# Side-chain changes in a minibinder against a cytochrome c domain-containing protein

Target, cytochrome c domain-containing protein: MRQIVLLSALLAGMCSGAFAQSDAKTDLYTVKDGYKVDANTMKGFRTWRAAACDRCHGANQEGMVGPSLVASLKVLTKEEFIKTVRDGRLEKGMQSFGTSQQVMDNIDHLYAYLKGRSDGAITRSKVEEIPQ

Starting minibinder: GPPYTAEEKAAARLLLRLLERHGDPEAAFREFARLARRNRNRALYFVLSVFYYLKHHYDLEGVKARFREMIAQ

Computed backbone of the complex, before any changes:
């Protein structure tokens, strides 16, 4: 109950590491406060909304009629993700996005956003861009 | 989630007609998938995805009932 005394003042990074299950920086994304993201990851969120992925995968990527992306992206590689989105799985009810310029031009950013959700680094489905 | 759109309800009505005509969920699924792909219509794709999910969880009458509920909302 008392982890504060020893570590609280020095551990902005490590207490932010405990709080910063909300703060992260990887090659894919930068996250502050769990919901503020870098500009490219923000493009990923915009692509998520524009393609209406939430209609099937749920507003929080938790799964609905489509599988949970939070769970799936723990095991799918980026290449497998891109192939699935590009080609679709129409026999399982998922459309191909391969002819969508918006999705394909932003596919890396879409991956970064969803992977950040799956990693737990992005703690809310709705994000904002880190102020410049 | 967000409420169903008029286009999604219309797609569900089309699917119900295919289910009545075919009597076989797999034949209805294949025809509806062809329609969704041919038209590249977001509402048809959404209803196709719902149908894929429901046909693995309910019998034919259960699937029909769920789409009637969708239309009524």
């Amino acid at each position: 109950m008392r982890q504060i005394v020893l570590l609280s003042a020095l551990l902005a990074g490590m207490c932010s590491g405990a709080f910063a299950q909300s703060d992260a920086k990887t090659d894919l994304y930068t996250v502050k406060d769990g919901y503020k993201v870098d500009a490219n990851t923000m493009k990923g969120f915009r692509t998520w909304r524009a393609a209406a992925c939430d209609r099937c995968h749920g507003a929080n990527q938790e799964g609905m009629v489509g599988p949970s992306l939070v769970a799936s992206l723990k095991v799918l590689t980026k290449e497998e993700f891109i192939k699935t989105v590009r080609d679709g799985r129409l026999e399982k009810g998922m459309q191909s996005f391969g002819t969508s310029q918006q999705v394909m031009d932003n596919i890396d950013h879409l991956y970064a956003y969803l992977k950040g959700r799956s990693d737990g680094a992005i703690t809310r489905s709705k994000v904002e861009e880190i102020p410049q | 989630g967000p409420p169903y759109t008029a286009e999604e309800k219309a797609a569900a009505r089309l699917l119900l007609r295919l289910l009545e005509r075919h009597g076989d969920p797999e034949a209805a699924f294949r025809e509806f998938a062809r329609l969704a792909r041919r038209n590249r219509n977001r509402a048809l794709y959404f209803v196709l995805s719902v149908f894929y999910y429901l046909k693995h969880h309910y019998d034919l009458e259960g699937v029909k009932a769920r789409f009637r509920e969708m239309i009524a909302q």

All structures and binding effects described here were predicted by computation, and none was measured.

## Y45H

The Y45H mutant underperformed the starting design, the current lead, in silico. Binder Y45, in helix 3, had rested against target L90 and Q95, whereas the histidine mutant could not be placed reliably. A smaller, more polar ring probably offered the leucine a poorer hydrophobic partner.

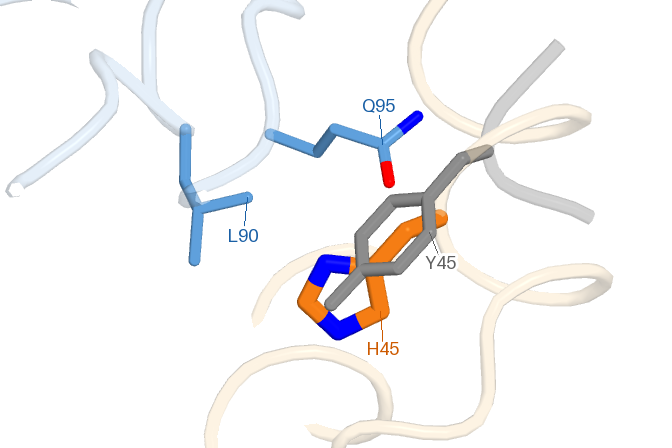
Y45H beside target L90 and Q95, with the old side chain gray, the new one orange and target residues blue. Throughout, dashed lines are the polar contacts of just the one model drawn; a bond that most other predictions lack is treated as absent in the text.

## Y52K

Y52K also fell short of the current lead in silico. The tyrosine, further along helix 3, had lain against target E91 and K92; with lysine, the binding geometry was uncertain. A flexible, charged chain may have been a poor substitute for a broad ring, even with a glutamate nearby.

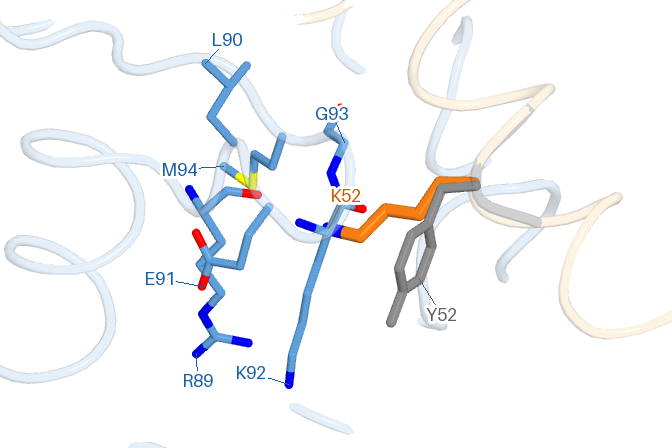
Y52K laid onto the earlier pose, with target residues R89 through M94.

## E8D

Shortening binder E8 to aspartate left performance in silico about level. This helix 1 glutamate had formed a salt bridge with target R55. Aspartate preserved the negative charge, which may have sufficed, but the mutant's placement was too uncertain to show whether the bridge survived.

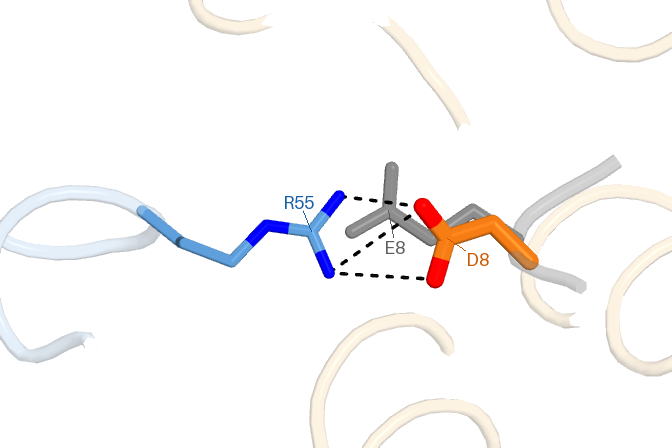
E8D near target R55.

## P3D

P3D roughly matched the current lead in silico. Proline and aspartate alike only grazed target R55 from this loop position. Elsewhere, binder R42 lost its hydrogen bond to the target's A50 backbone and its contact with target A52, at no evident net cost.

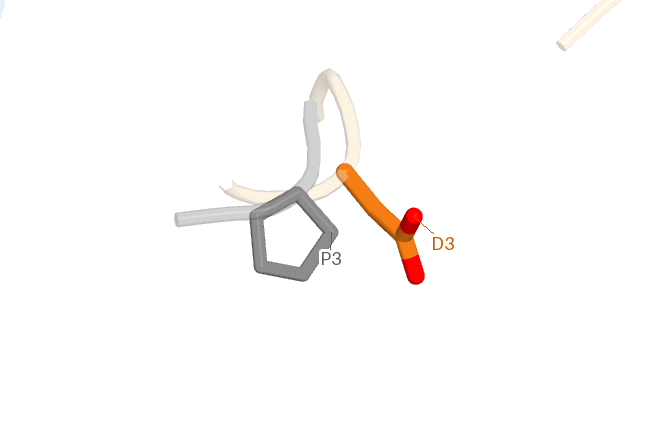
P3D, with no target residue close enough to be drawn.

## Y45F

Y45F made no appreciable difference in silico. Phenylalanine kept the tyrosine's contacts with target L90 and Q95. Taken with the histidine mutant, this suggested that the site needed a hydrophobic six-membered ring and could spare the hydroxyl.

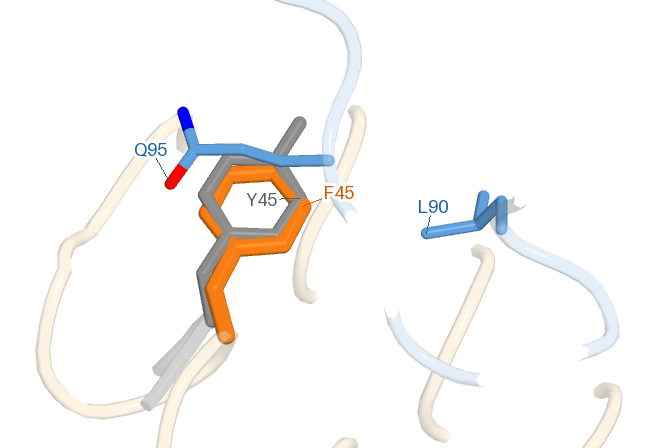
Y45F beside target L90 and Q95.

## E8R

Reversing the charge with E8R produced a mutant that underperformed in silico. No dependable arrangement of the complex emerged. The change removed the acidic partner of target R55 and probably set two positive groups against each other.

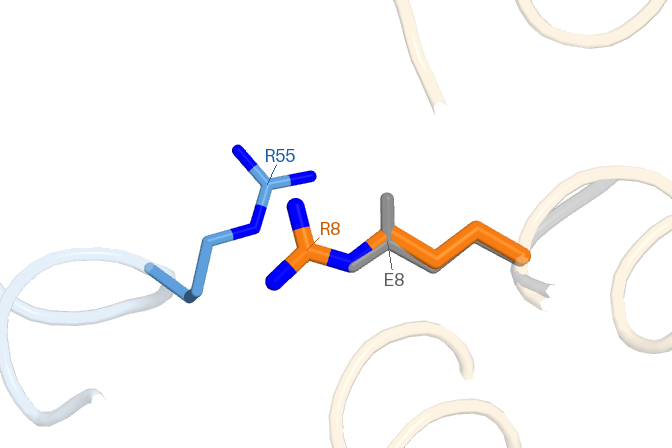
E8R laid onto the earlier pose, near target R55.

## A33E

In silico, A33E underperformed the current lead. The small helix 2 alanine had sat against target L90, and the glutamate mutant had no trustworthy pose. A longer, charged side chain plausibly crowded this nonpolar contact and may also have been repelled by target E91.

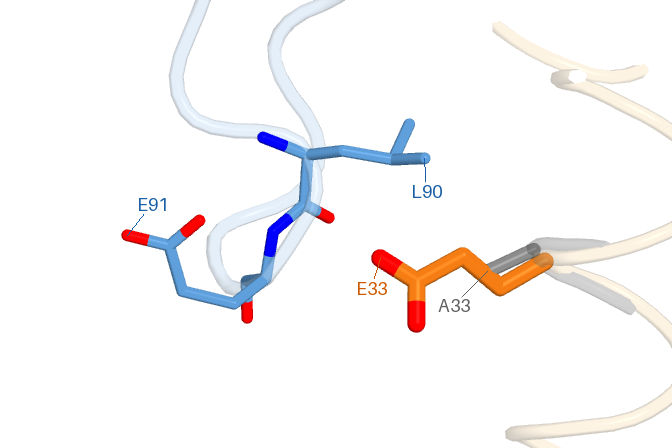
A33E laid onto the earlier pose, near target L90 and E91.

## E8K

E8K underperformed in silico too. Lysine could not reproduce the salt bridge to target R55, and the mutant's position on the target was unresolved. With aspartate tolerated and both basic residues disfavored, charge appeared to matter more than length here.

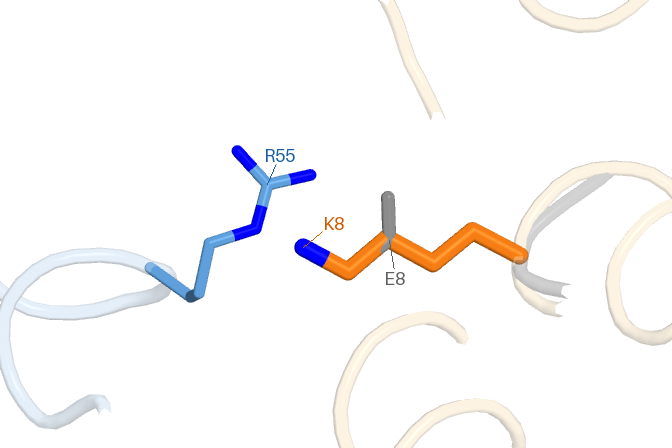
E8K laid onto the earlier pose, near target R55.

## Y52R

The Y52R mutant trailed the current lead in silico. Like lysine, arginine left the pose in doubt. Both results suggested that an aromatic face suited the aliphatic stems of target E91 and K92 better than a positive charge, which K92 might repel.

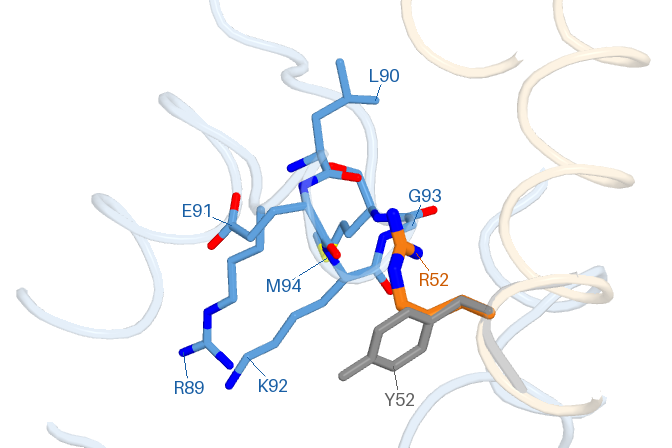
Y52R laid onto the earlier pose, with target residues R89 through M94.

## L48N

Replacing binder L48 with asparagine led to underperformance in silico. The helix 3 leucine had nestled against target L90 and G93, while the mutant could not be positioned with confidence. An amide is costly to bury without hydrogen-bond partners, which may explain the decline.

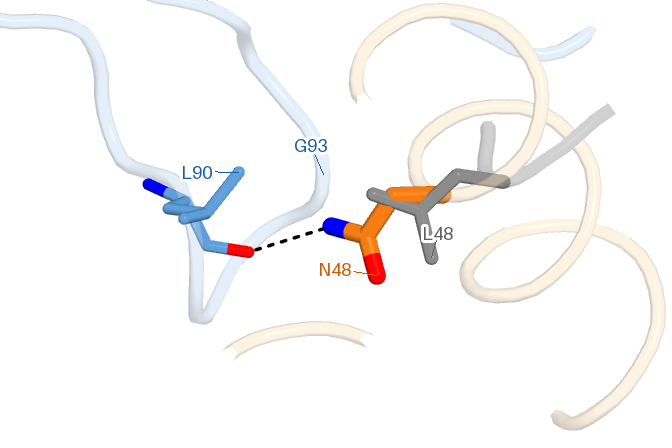
L48N beside target L90 and G93.

## F46Y

F46Y came out about even with the current lead in silico. The helix 3 phenylalanine had leaned on target R55; tyrosine kept that contact and also reached target C56. Meanwhile, binder R42 lost touch with target A52. The hydroxyl was accommodated without net benefit, so the starting design remained the current lead.

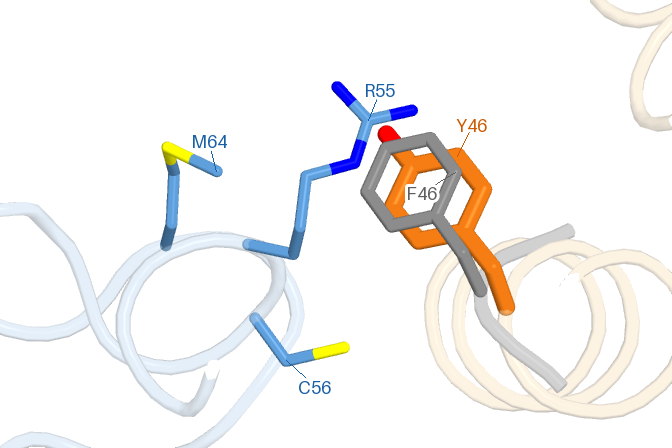
F46Y with target R55, C56 and M64.

## S49A

S49A outperformed the starting design in silico by a wide margin and became the current lead. The helix 3 serine had hydrogen-bonded to the backbone of target G93, whereas alanine only brushed target C56, V65 and G93.

The contacts alone did not explain the gain. Alanine favors helices more than serine does, and the hydrogen bond may not have repaid the cost of stripping water from the hydroxyl.

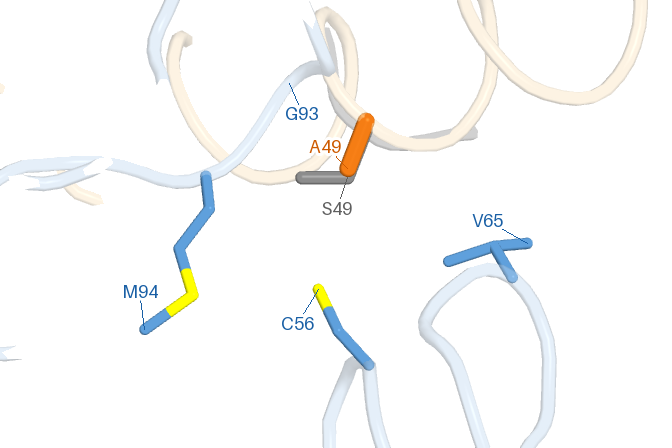
S49A among target C56, V65, G93 and M94.

## F29R

Added to the S49A design, F29R underperformed in silico. The helix 2 phenylalanine had lain against target E91, but arginine made only glancing contact and formed no salt bridge. Binder A49 settled against target G93, which apparently did not make up for the missing ring.

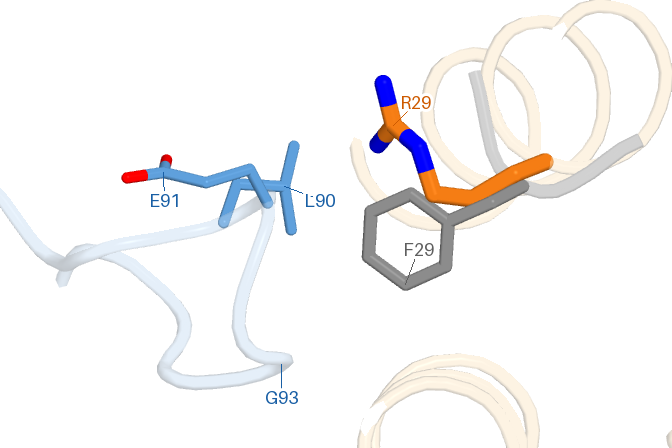
F29R near target L90, E91 and G93.

## V50T

With V50T, the mutant greatly outperformed the current lead in silico and replaced it, carrying S49A forward. Valine and threonine both contacted target V65 from helix 3, so the contacts left the improvement unexplained. Threonine keeps valine's branched shape but trades a methyl for a hydroxyl, which might suit a partly water-exposed site.

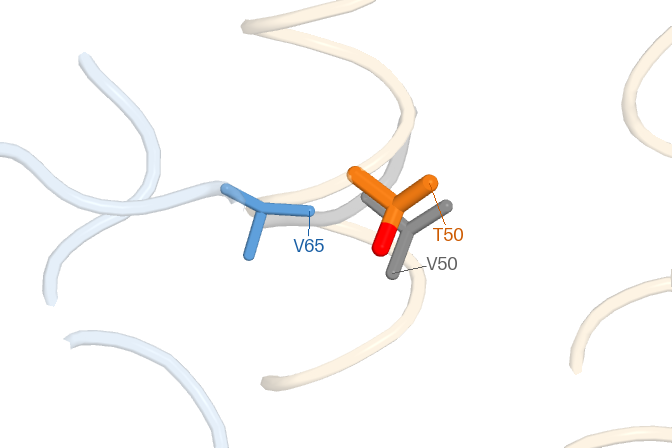
V50T beside target V65.

## R37M

R37M performed much like the new current lead in silico and was not kept. Both side chains reached target L90 from helix 2. Arginine had probably contributed through its aliphatic stem, a role methionine could fill without the charge.

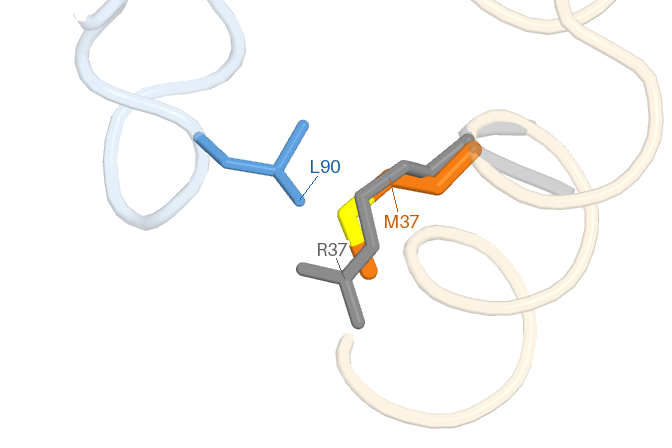
R37M beside target L90.

## K64L

The helix 4 change K64L underperformed in silico. Neither residue touched the target consistently, and the new contact between binder A49 and target G93 offered no explanation. Losing a charge or adding exposed hydrophobic surface may have affected the binder itself.

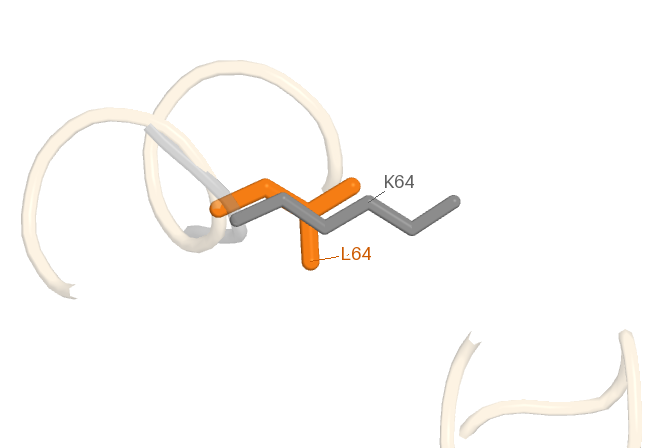
K64L, with no target residue close enough to be drawn.

## F51L

F51L underperformed the current lead heavily in silico. Neither side chain at this helix 3 position made lasting contact with the target, yet binder F29 lost its contact with target E91. The larger phenylalanine may have braced the binder's helices and so held interface residues in place.

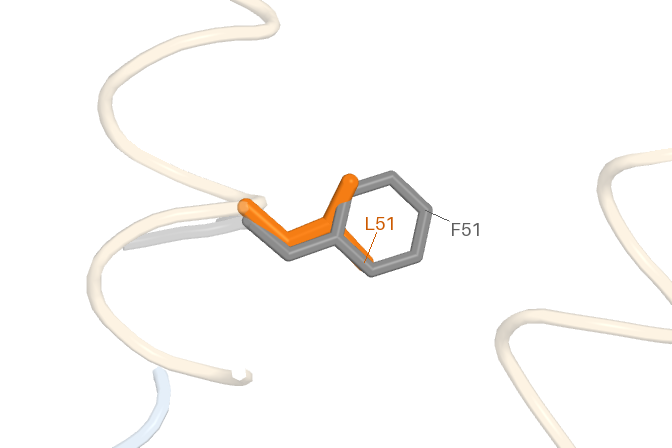
F51L, with no target residue close enough to be drawn.

## D59P

Performance in silico was essentially unchanged by D59P, which was not adopted. Neither aspartate nor proline engaged the target steadily, and this binder loop seemed to tolerate the more restricted backbone.

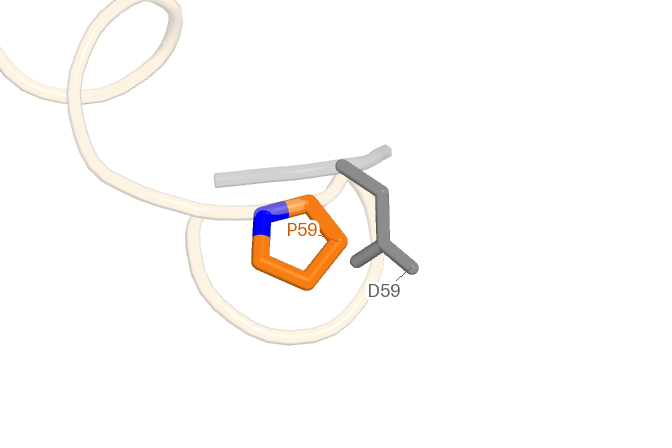
D59P, with no target residue close enough to be drawn.

## The final design and the target's preferences

The best design was S49A+V50T, which far outperformed the start in silico and had a confidently predicted interface. Its model also showed a hydrogen bond from binder loop residue R40 to target T99, not attributable to either change alone.

Final minibinder: GPPYTAEEKAAARLLLRLLERHGDPEAAFREFARLARRNRNRALYFVLATFYYLKHHYDLEGVKARFREMIAQ

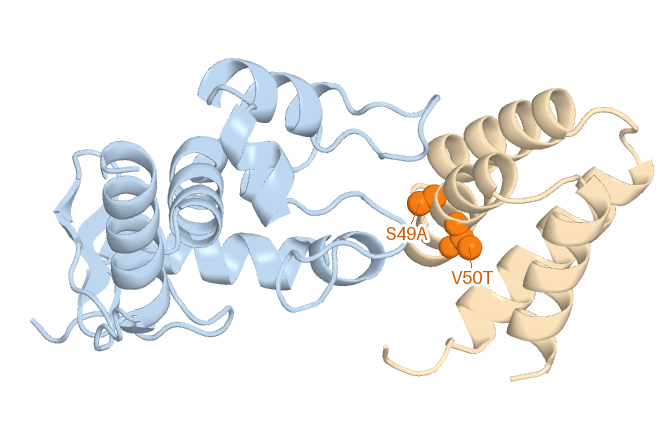
The final complex, with the target pale blue, the binder pale orange and the changed side chains A49 and T50 as orange spheres.

The predictions favored nonpolar cover for the target loop running from L90 to Q95. On the binder, that meant rings at 29 and 52, tyrosine or phenylalanine at 45, leucine at 48, a small alanine at 33 and a long arginine or methionine at 37. Target R55 was best served by an acid at binder position 8, with phenylalanine or tyrosine at 46.

Near target V65, the predictions strongly preferred alanine to serine at binder position 49 and threonine to valine at 50. Binder Y53 also contacted target V65, and binder R42 met target A50 and A52, but neither was varied.

The predictions argued against positive charge at binder positions 8, 29 and 52, glutamate at 33, histidine at 45 and asparagine at 48. They also favored keeping binder F51 and K64 rather than substituting leucine, although neither contacted the target steadily.